# Mutations in a minibinder against an oomycete AP complex sigma subunit

The target is AP complex subunit sigma from Oomycota.

Target sequence: MIESILLVSRQGKTRLAKWYLNASIKEKTRMIRDITSLVLSRPHKQCNFIEFKEKKIVYKRYASLYFIACISKDENELITLEAIHLFVEVLDRYFGNVCELDIIFNFHKVQAARSF

Starting minibinder sequence: MSREEIIEAALEFLKNFDAEELKKKFTEEDGILSLRANGSVVFYFPEPSESEEIILTLVKIVALLQYYLAILEAQQ

The two are predicted to dock like this:
């Protein structure tokens, strides 16, 4: 089963967390920190699956965001990844392209660089 | 439902979605903005100092995620 879904920036800023587990805010915050650190530390060319603490982490980078699902050991990671791909495609069509999400979250950085 | 039909349904849902209304259901506690269902926190934004544009965008993503997961569950 899906236990949580996280949206995290490339810099490690948590944008959204969805929880299916009952836990305190403190425990949820600790889990986010641990999962974020693990995902961001991976080389970009590694596969999109990680085993962590008897769970599986499935992730996909889209624009300036990482889409992360934490699933139970018995859940299918390939079906989970396909579900993430389809969800990202919906976002891509709704926002027109990846640049709109980047503009909303990080526009100032892109604009400053192009001033030269 | 086919892949394209799921995408089209989700886009039509968002076209008519009132993000401001869902945002009102989020509550703030200890600097964290969260949404609850049946007494449990189901979504939260741990960064409460975000701009209104960012928050409304995240609320739209929450709505889309809830709708999308409901479609997937209905197909089981």
């Amino acid at each position: 089963m899906i236990e949580s879904i996280l949206l995290v920036s490339r810099q490690g800023k948590t944008r959204l967390a969805k929880w299916y587990l009952n836990a305190s805010i403190k425990e949820k915050t600790r889990m986010i920190r641990d999962i974020t650190s693990l995902v961001l530390s991976r080389p970009h060319k590694q596969c999109n699956f990680i085993e962590f603490k008897e769970k599986k982490i499935v992730y996909k980078r889209y624009a300036s965001l990482y889409f992360i699902a934490c699933i139970s050991k018995d859940e299918n990671e390939l079906i989970t990844l396909e579900a993430i791909h389809l969800f990202v495609e919906v976002l891509d069509r709704y926002f027109g392209n990846v640049c709109e999400l980047d503009i909303i979250f990080n526009f100032h950085k892109v604009q400053a660089a192009r001033s030269f | 439902m086919s892949r394209e039909e799921i995408i089209e349904a989700a886009l039509e849902f968002l076209k008519n979605f009132d993000a401001e209304e869902l945002k009102k259901k989020f509550t703030e506690e200890d600097g964290i903005l969260s949404l609850r269902a049946n007494g449990s926190v189901v979504f939260y934004f741990p960064e409460p100092s975000e701009s209104e544009e960012i928050i409304l965008t995240l609320v739209k993503i929450v709505a889309l995620l809830q709708y999308y997961l409901a479609i997937l569950e209905a197909q089981q």

All structures and changes in binding described here are predictions from a computational model, and none has been measured.

## A10S/V62A

The paired mutations A10S/V62A improve predicted binding over the starting design. In the binder's first helix, serine keeps the contact that alanine makes with target V90. In its third helix, the smaller alanine at position 62 still meets target L16. Binder E53 and L69 gain contacts with target I104 and K18 respectively, while binder K60 leaves target Y94.

Less bulk may let the helix settle differently, but neither mutation can be credited alone. This candidate becomes the current lead.

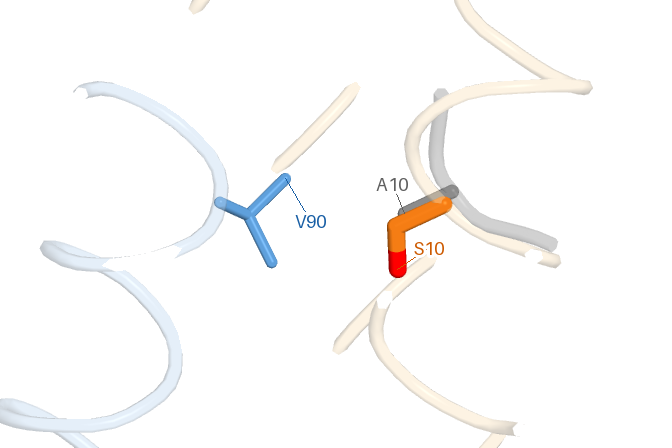
A10S beside target V90, with the old side chain in gray, the new one in orange and the target in blue. In every panel, a dashed line is a polar contact in that particular model; only those that persist from model to model count as bonds in the text.

## L58N

With L58N, the design is superior by the score. Leucine at this third-helix position lies against target R15 and F105, whereas asparagine hydrogen-bonds to the backbone of target I104. A small amide plausibly suits a spot where target backbone is accessible.

The binder's third strand also adjusts: S40 engages target K18 and Y20, while F43 and Y44 give up contacts along target L16 to K18. The mutation is carried forward.

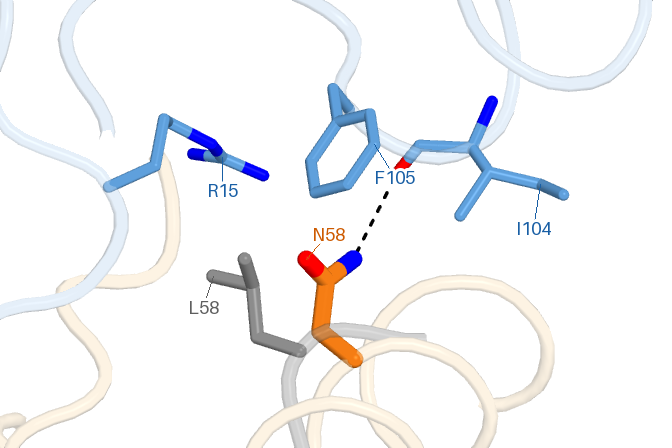
L58N with target R15, I104 and F105.

## Q66K

Q66K reduces predicted binding. Glutamine in the third helix hydrogen-bonds to target K18, but the replacement lysine only grazes that residue. Lysine cannot accept a hydrogen bond as the amide can, and it brings positive charge toward another positive charge, which probably explains the loss. A backbone hydrogen bond between binder F45 and target R15 also disappears. Q66 stays.

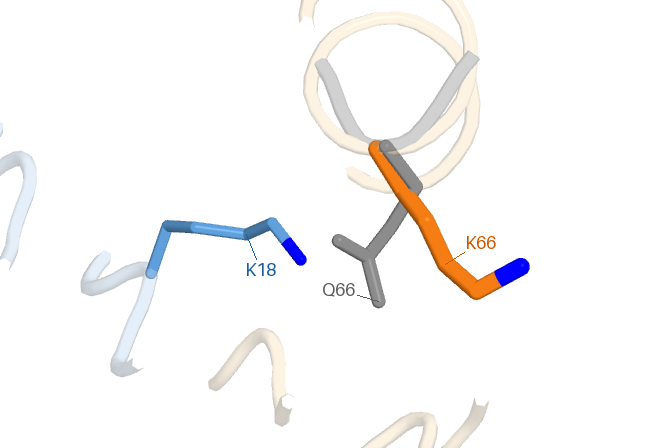
Q66K next to target K18.

## L14W

The L14W candidate is far less likely to bind, by the model. In the current lead, this first-helix leucine rests against target Y94. The model cannot place the mutant reliably, so its contacts are unknown, although an indole may simply be too large for the space. Leucine is retained.

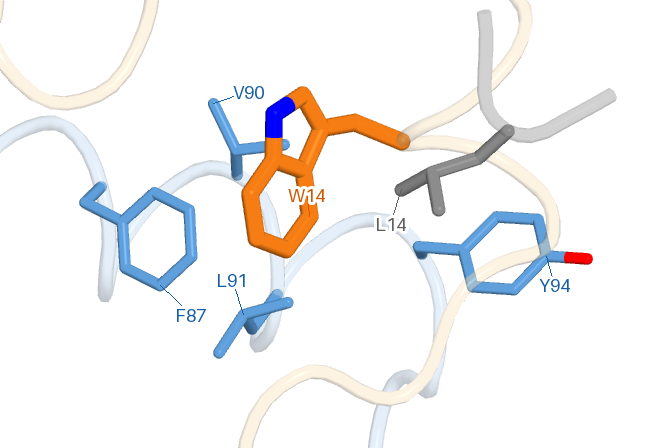
L14W laid onto the current lead's pose, with target F87, V90, L91 and Y94.

## P46Q

Predicted binding falls with P46Q. This loop proline has only marginal contact with target R15, and glutamine has equally little with target K13. Next door, however, binder F45 loses its main-chain pairing with target R15. Proline's rigidity may hold the loop in shape for that bond, and new third-helix contacts with target F105 and Y94 apparently do not compensate. The current lead stands.

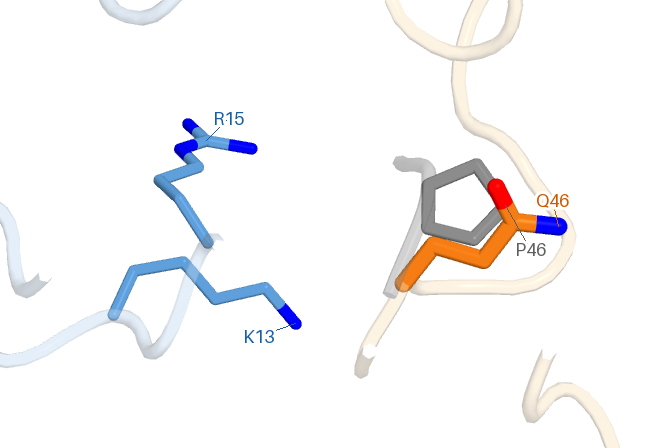
P46Q near target K13 and R15.

## E50Q/L69V

Together, E50Q/L69V give a candidate that is far inferior by the score. Neutralizing the loop glutamate removes a salt bridge to target R15, and glutamine finds no lasting partner. In the third helix, the change to valine trades contact with target K18 for contact with I2 and Y20.

Both the lost charge pair and valine's poorer helix propensity could contribute, and their effects cannot be separated. Neither mutation is kept.

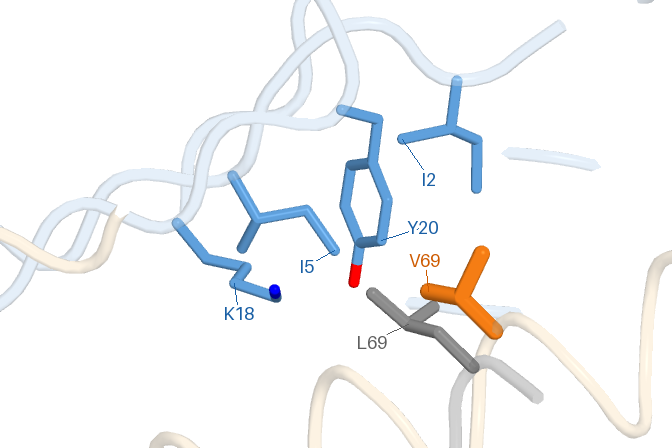
L69V among target I2, I5, K18 and Y20.

## I61Y

I61Y sharply reduces predicted binding. From the third helix, isoleucine reaches a hydrophobic cluster formed by target L91, F95 and F105. No dependable arrangement of the complex emerges with tyrosine. A reasonable inference is that the cluster has neither room for the ring nor a partner for its hydroxyl. I61 remains.

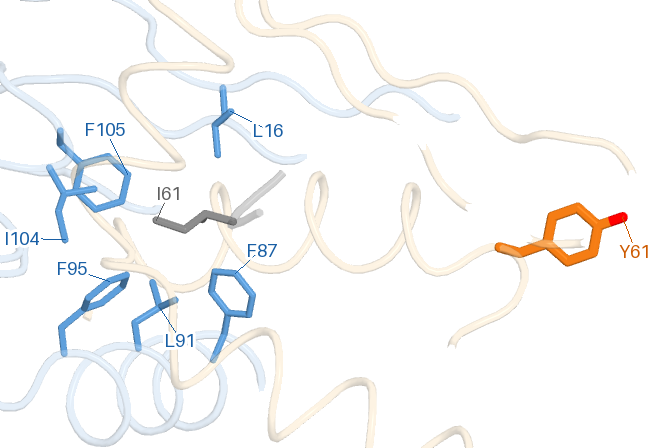
I61Y superimposed on the current lead's pose, with target L16, F87, L91, F95, I104 and F105.

## I54E

By the model, I54E makes binding less likely. Isoleucine near the start of the third helix touches target I104, while glutamate lies against target F105, a nonpolar neighbor with little to offer a carboxylate. Binder E47 also loses its salt bridge to target R15, and binder F45 a backbone hydrogen bond to the same residue, suggesting that the added charge disturbs the nearby loop. The mutation is dropped.

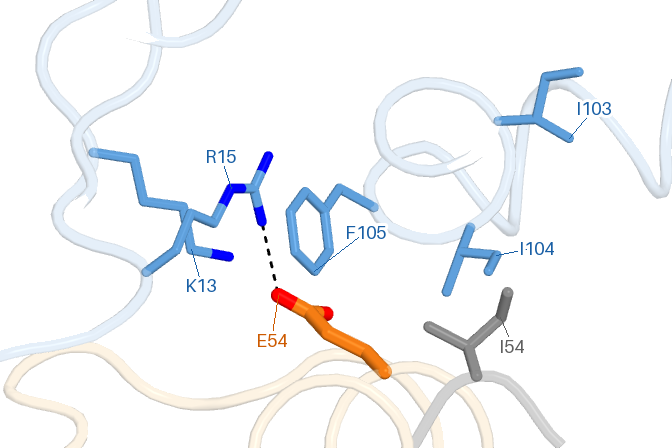
I54E with target K13, R15, I103, I104 and F105.

## L64K

The score places L64K far below the current lead. This third-helix leucine sits against the ring of target F87, and the lysine variant yields no trustworthy bound structure. The likely cause is the cost of stripping water from a charged amine to bury it against a hydrophobic surface. Leucine stays.

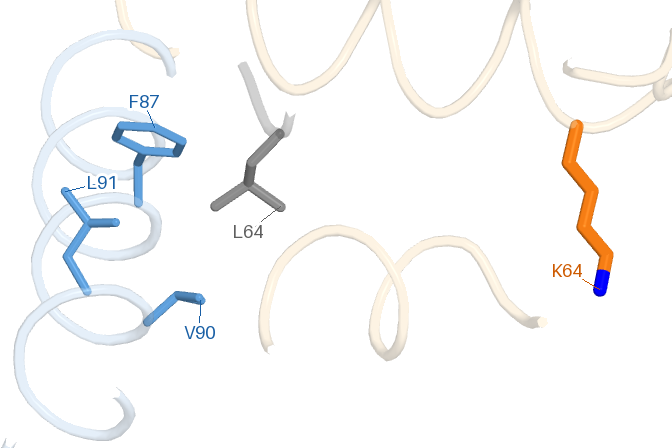
L64K overlaid on the current lead's pose, beside target F87, V90 and L91.

## I6L/I7L

Predicted binding is greatly reduced by I6L/I7L. In the first helix, I6 contacts target L86, and I7 spans target L86, E89, V90 and R93. Leucine at position 6 scarcely reaches its partner, and leucine at position 7 retains only target E89 and V90.

Because the two amino acids are isomers, the result points to side-chain shape, though it does not show which position matters more. Both isoleucines are retained.

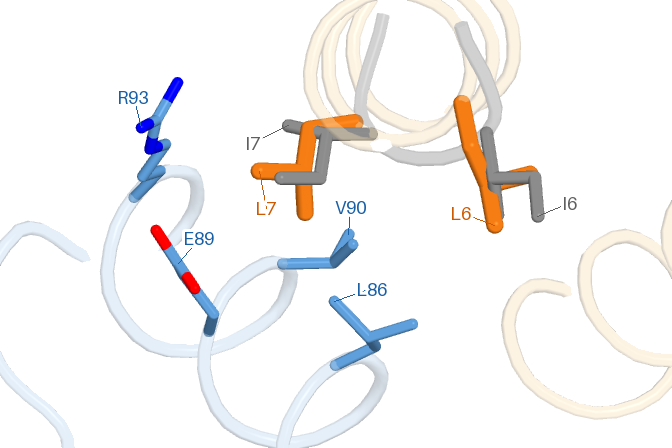
I6L and I7L facing target L86, E89, V90 and R93.

## I7V/V42Q

The I7V/V42Q candidate is much less likely to bind, by the model. The shorter valine at position 7 keeps target L86, V90 and R93 but loses E89. On the third strand, glutamine replaces V42's packing against target K18 with a hydrogen bond and pairs its backbone with target W19.

Neighboring strand residues gain contacts, but binder S40 loses its hold on target K18 and Y20. These mixed changes do not readily explain so large a decline, and the pair is discarded.

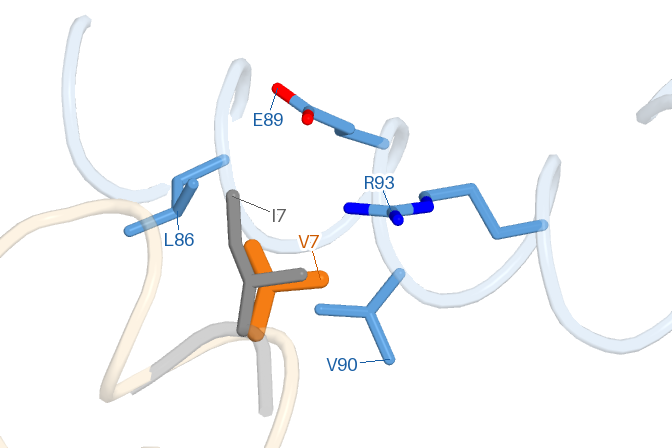
I7V against target L86, E89, V90 and R93.

## F43E

F43E improves predicted binding. Phenylalanine on the third strand pairs its backbone with target A17 and leans against target W19. Glutamate preserves both interactions, adding a hydrogen bond to that tryptophan and a salt bridge to target K28.

The site appears to suit a side chain whose methylenes can lie along a ring while its charged tip finds polar partners. Elsewhere the changes are mixed, with binder V41 gaining contact with target W19 and binder I54 leaving target I104. This candidate becomes the current lead.

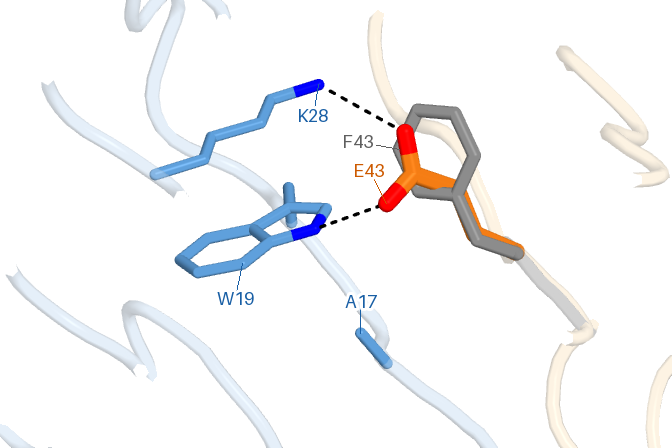
F43E with target A17, W19 and K28.

## V41A/A62V

V41A/A62V proves far inferior by the score. Alanine at strand position 41 maintains the backbone pairing with target W19 but no longer packs against it. Restoring valine at position 62 firms up a faint contact with target L16, while binder E73 loses its hydrogen bond and packing with target Y20.

The result fits a preference for alanine at position 62, but the loss of V41's side chain could equally be responsible. The current lead keeps V41 and A62.

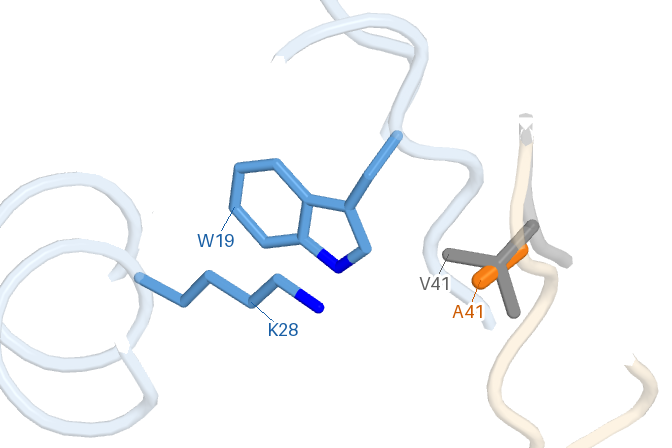
V41A near target W19 and K28.

## S40Y

Predicted binding is essentially unchanged by S40Y. The strand serine hydrogen-bonds to target K18 and touches target Y20, whereas tyrosine lies against both without that bond. Binder R36, G39 and V41 gain contacts with target L21, but the third helix loses interactions with target K18 and Y20. Gains and losses seem to cancel, and serine stays.

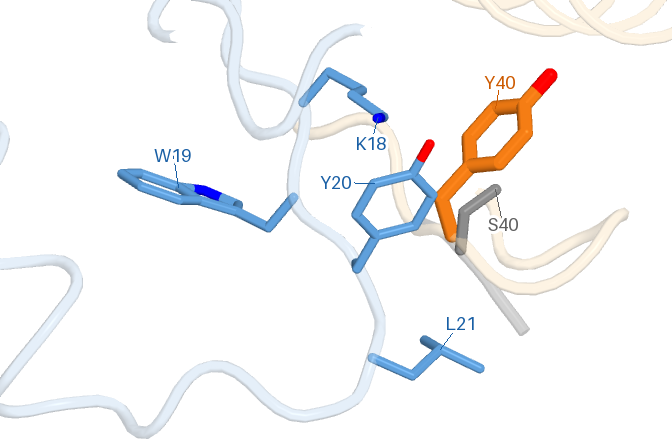
S40Y alongside target K18, W19, Y20 and L21.

## E47D

E47D is about level with the current lead by the score. The loop glutamate forms salt bridges with target K13 and R15 and contacts target H108. The shorter aspartate keeps the bridge to R15 and meets target F107 instead. An acid within reach of that arginine may be enough here. The mutation is not carried forward.

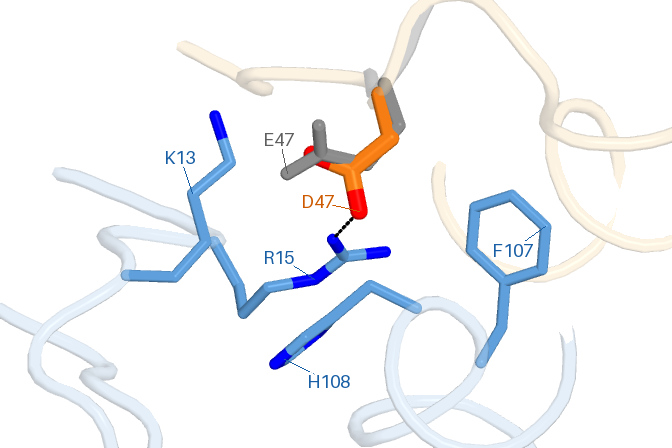
E47D with target K13, R15, F107 and H108.

## I6W/V41W

With I6W/V41W, predicted binding drops steeply. Tryptophan at position 6 still meets target L86. At position 41 it preserves the backbone pairing and packing with target W19 and extends to target L21 and K28.

Binder L69 loses contact with target K18, but the contacts overall do not account for the decline. Strain from either bulky ring is possible. Neither mutation is adopted.

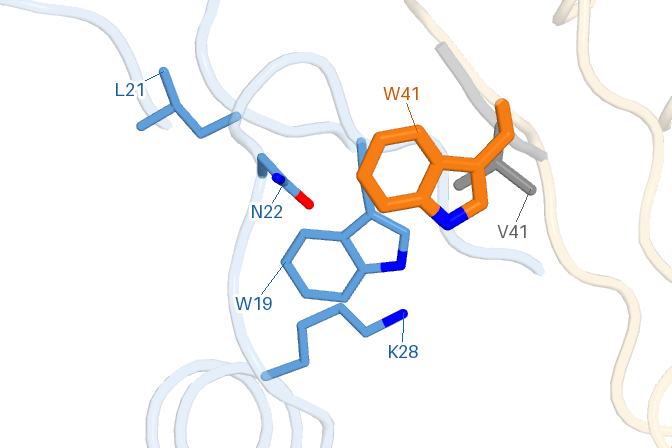
V41W among target W19, L21, N22 and K28.

## The resulting design: A10S/F43E/L58N/V62A

The best design of the series carries A10S/F43E/L58N/V62A. It is far superior to the starting design by the score, and its interface is predicted with confidence.

Final sequence: MSREEIIEASLEFLKNFDAEELKKKFTEEDGILSLRANGSVVEYFPEPSESEEIILTNVKIAALLQYYLAILEAQQ

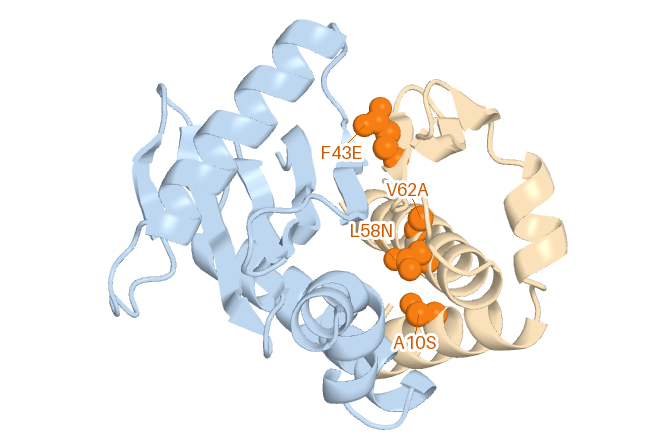
The whole final complex, with the target in pale blue, the binder in pale orange and the side chains that differ from the start as orange spheres.

## What the target asks of a binder

The predictions favor medium-sized aliphatic side chains against the target's hydrophobic helical surface. Binder I61 meets target L91, F95 and F105, binder L64 and L65 cover target F87, and binder L14 meets target Y94. Binder I6 and I7 fit around target L86 and V90, although the evidence for isoleucine there comes only from paired mutations. Asparagine is preferred to leucine at position 58, while S10 and A62 are supported as a pair.

Along the target's strand, the model favors backbone pairing through binder V41, E43 and F45, surrounded by complementary polar groups. These include glutamate at position 43 for target W19 and K28, acids at positions 47 and 50 for target R15, and glutamine at position 66 for target K18. Position 40 tolerates tyrosine, and position 47 aspartate.

The predictions argue against large aromatics at binder positions 14 and 61, an acid at 54, lysine at 64 or 66, and glutamine in place of P46. Extra contacts alone do not ensure better predicted binding, which appears to depend on matching each side chain's shape and polarity to its neighbors on the target.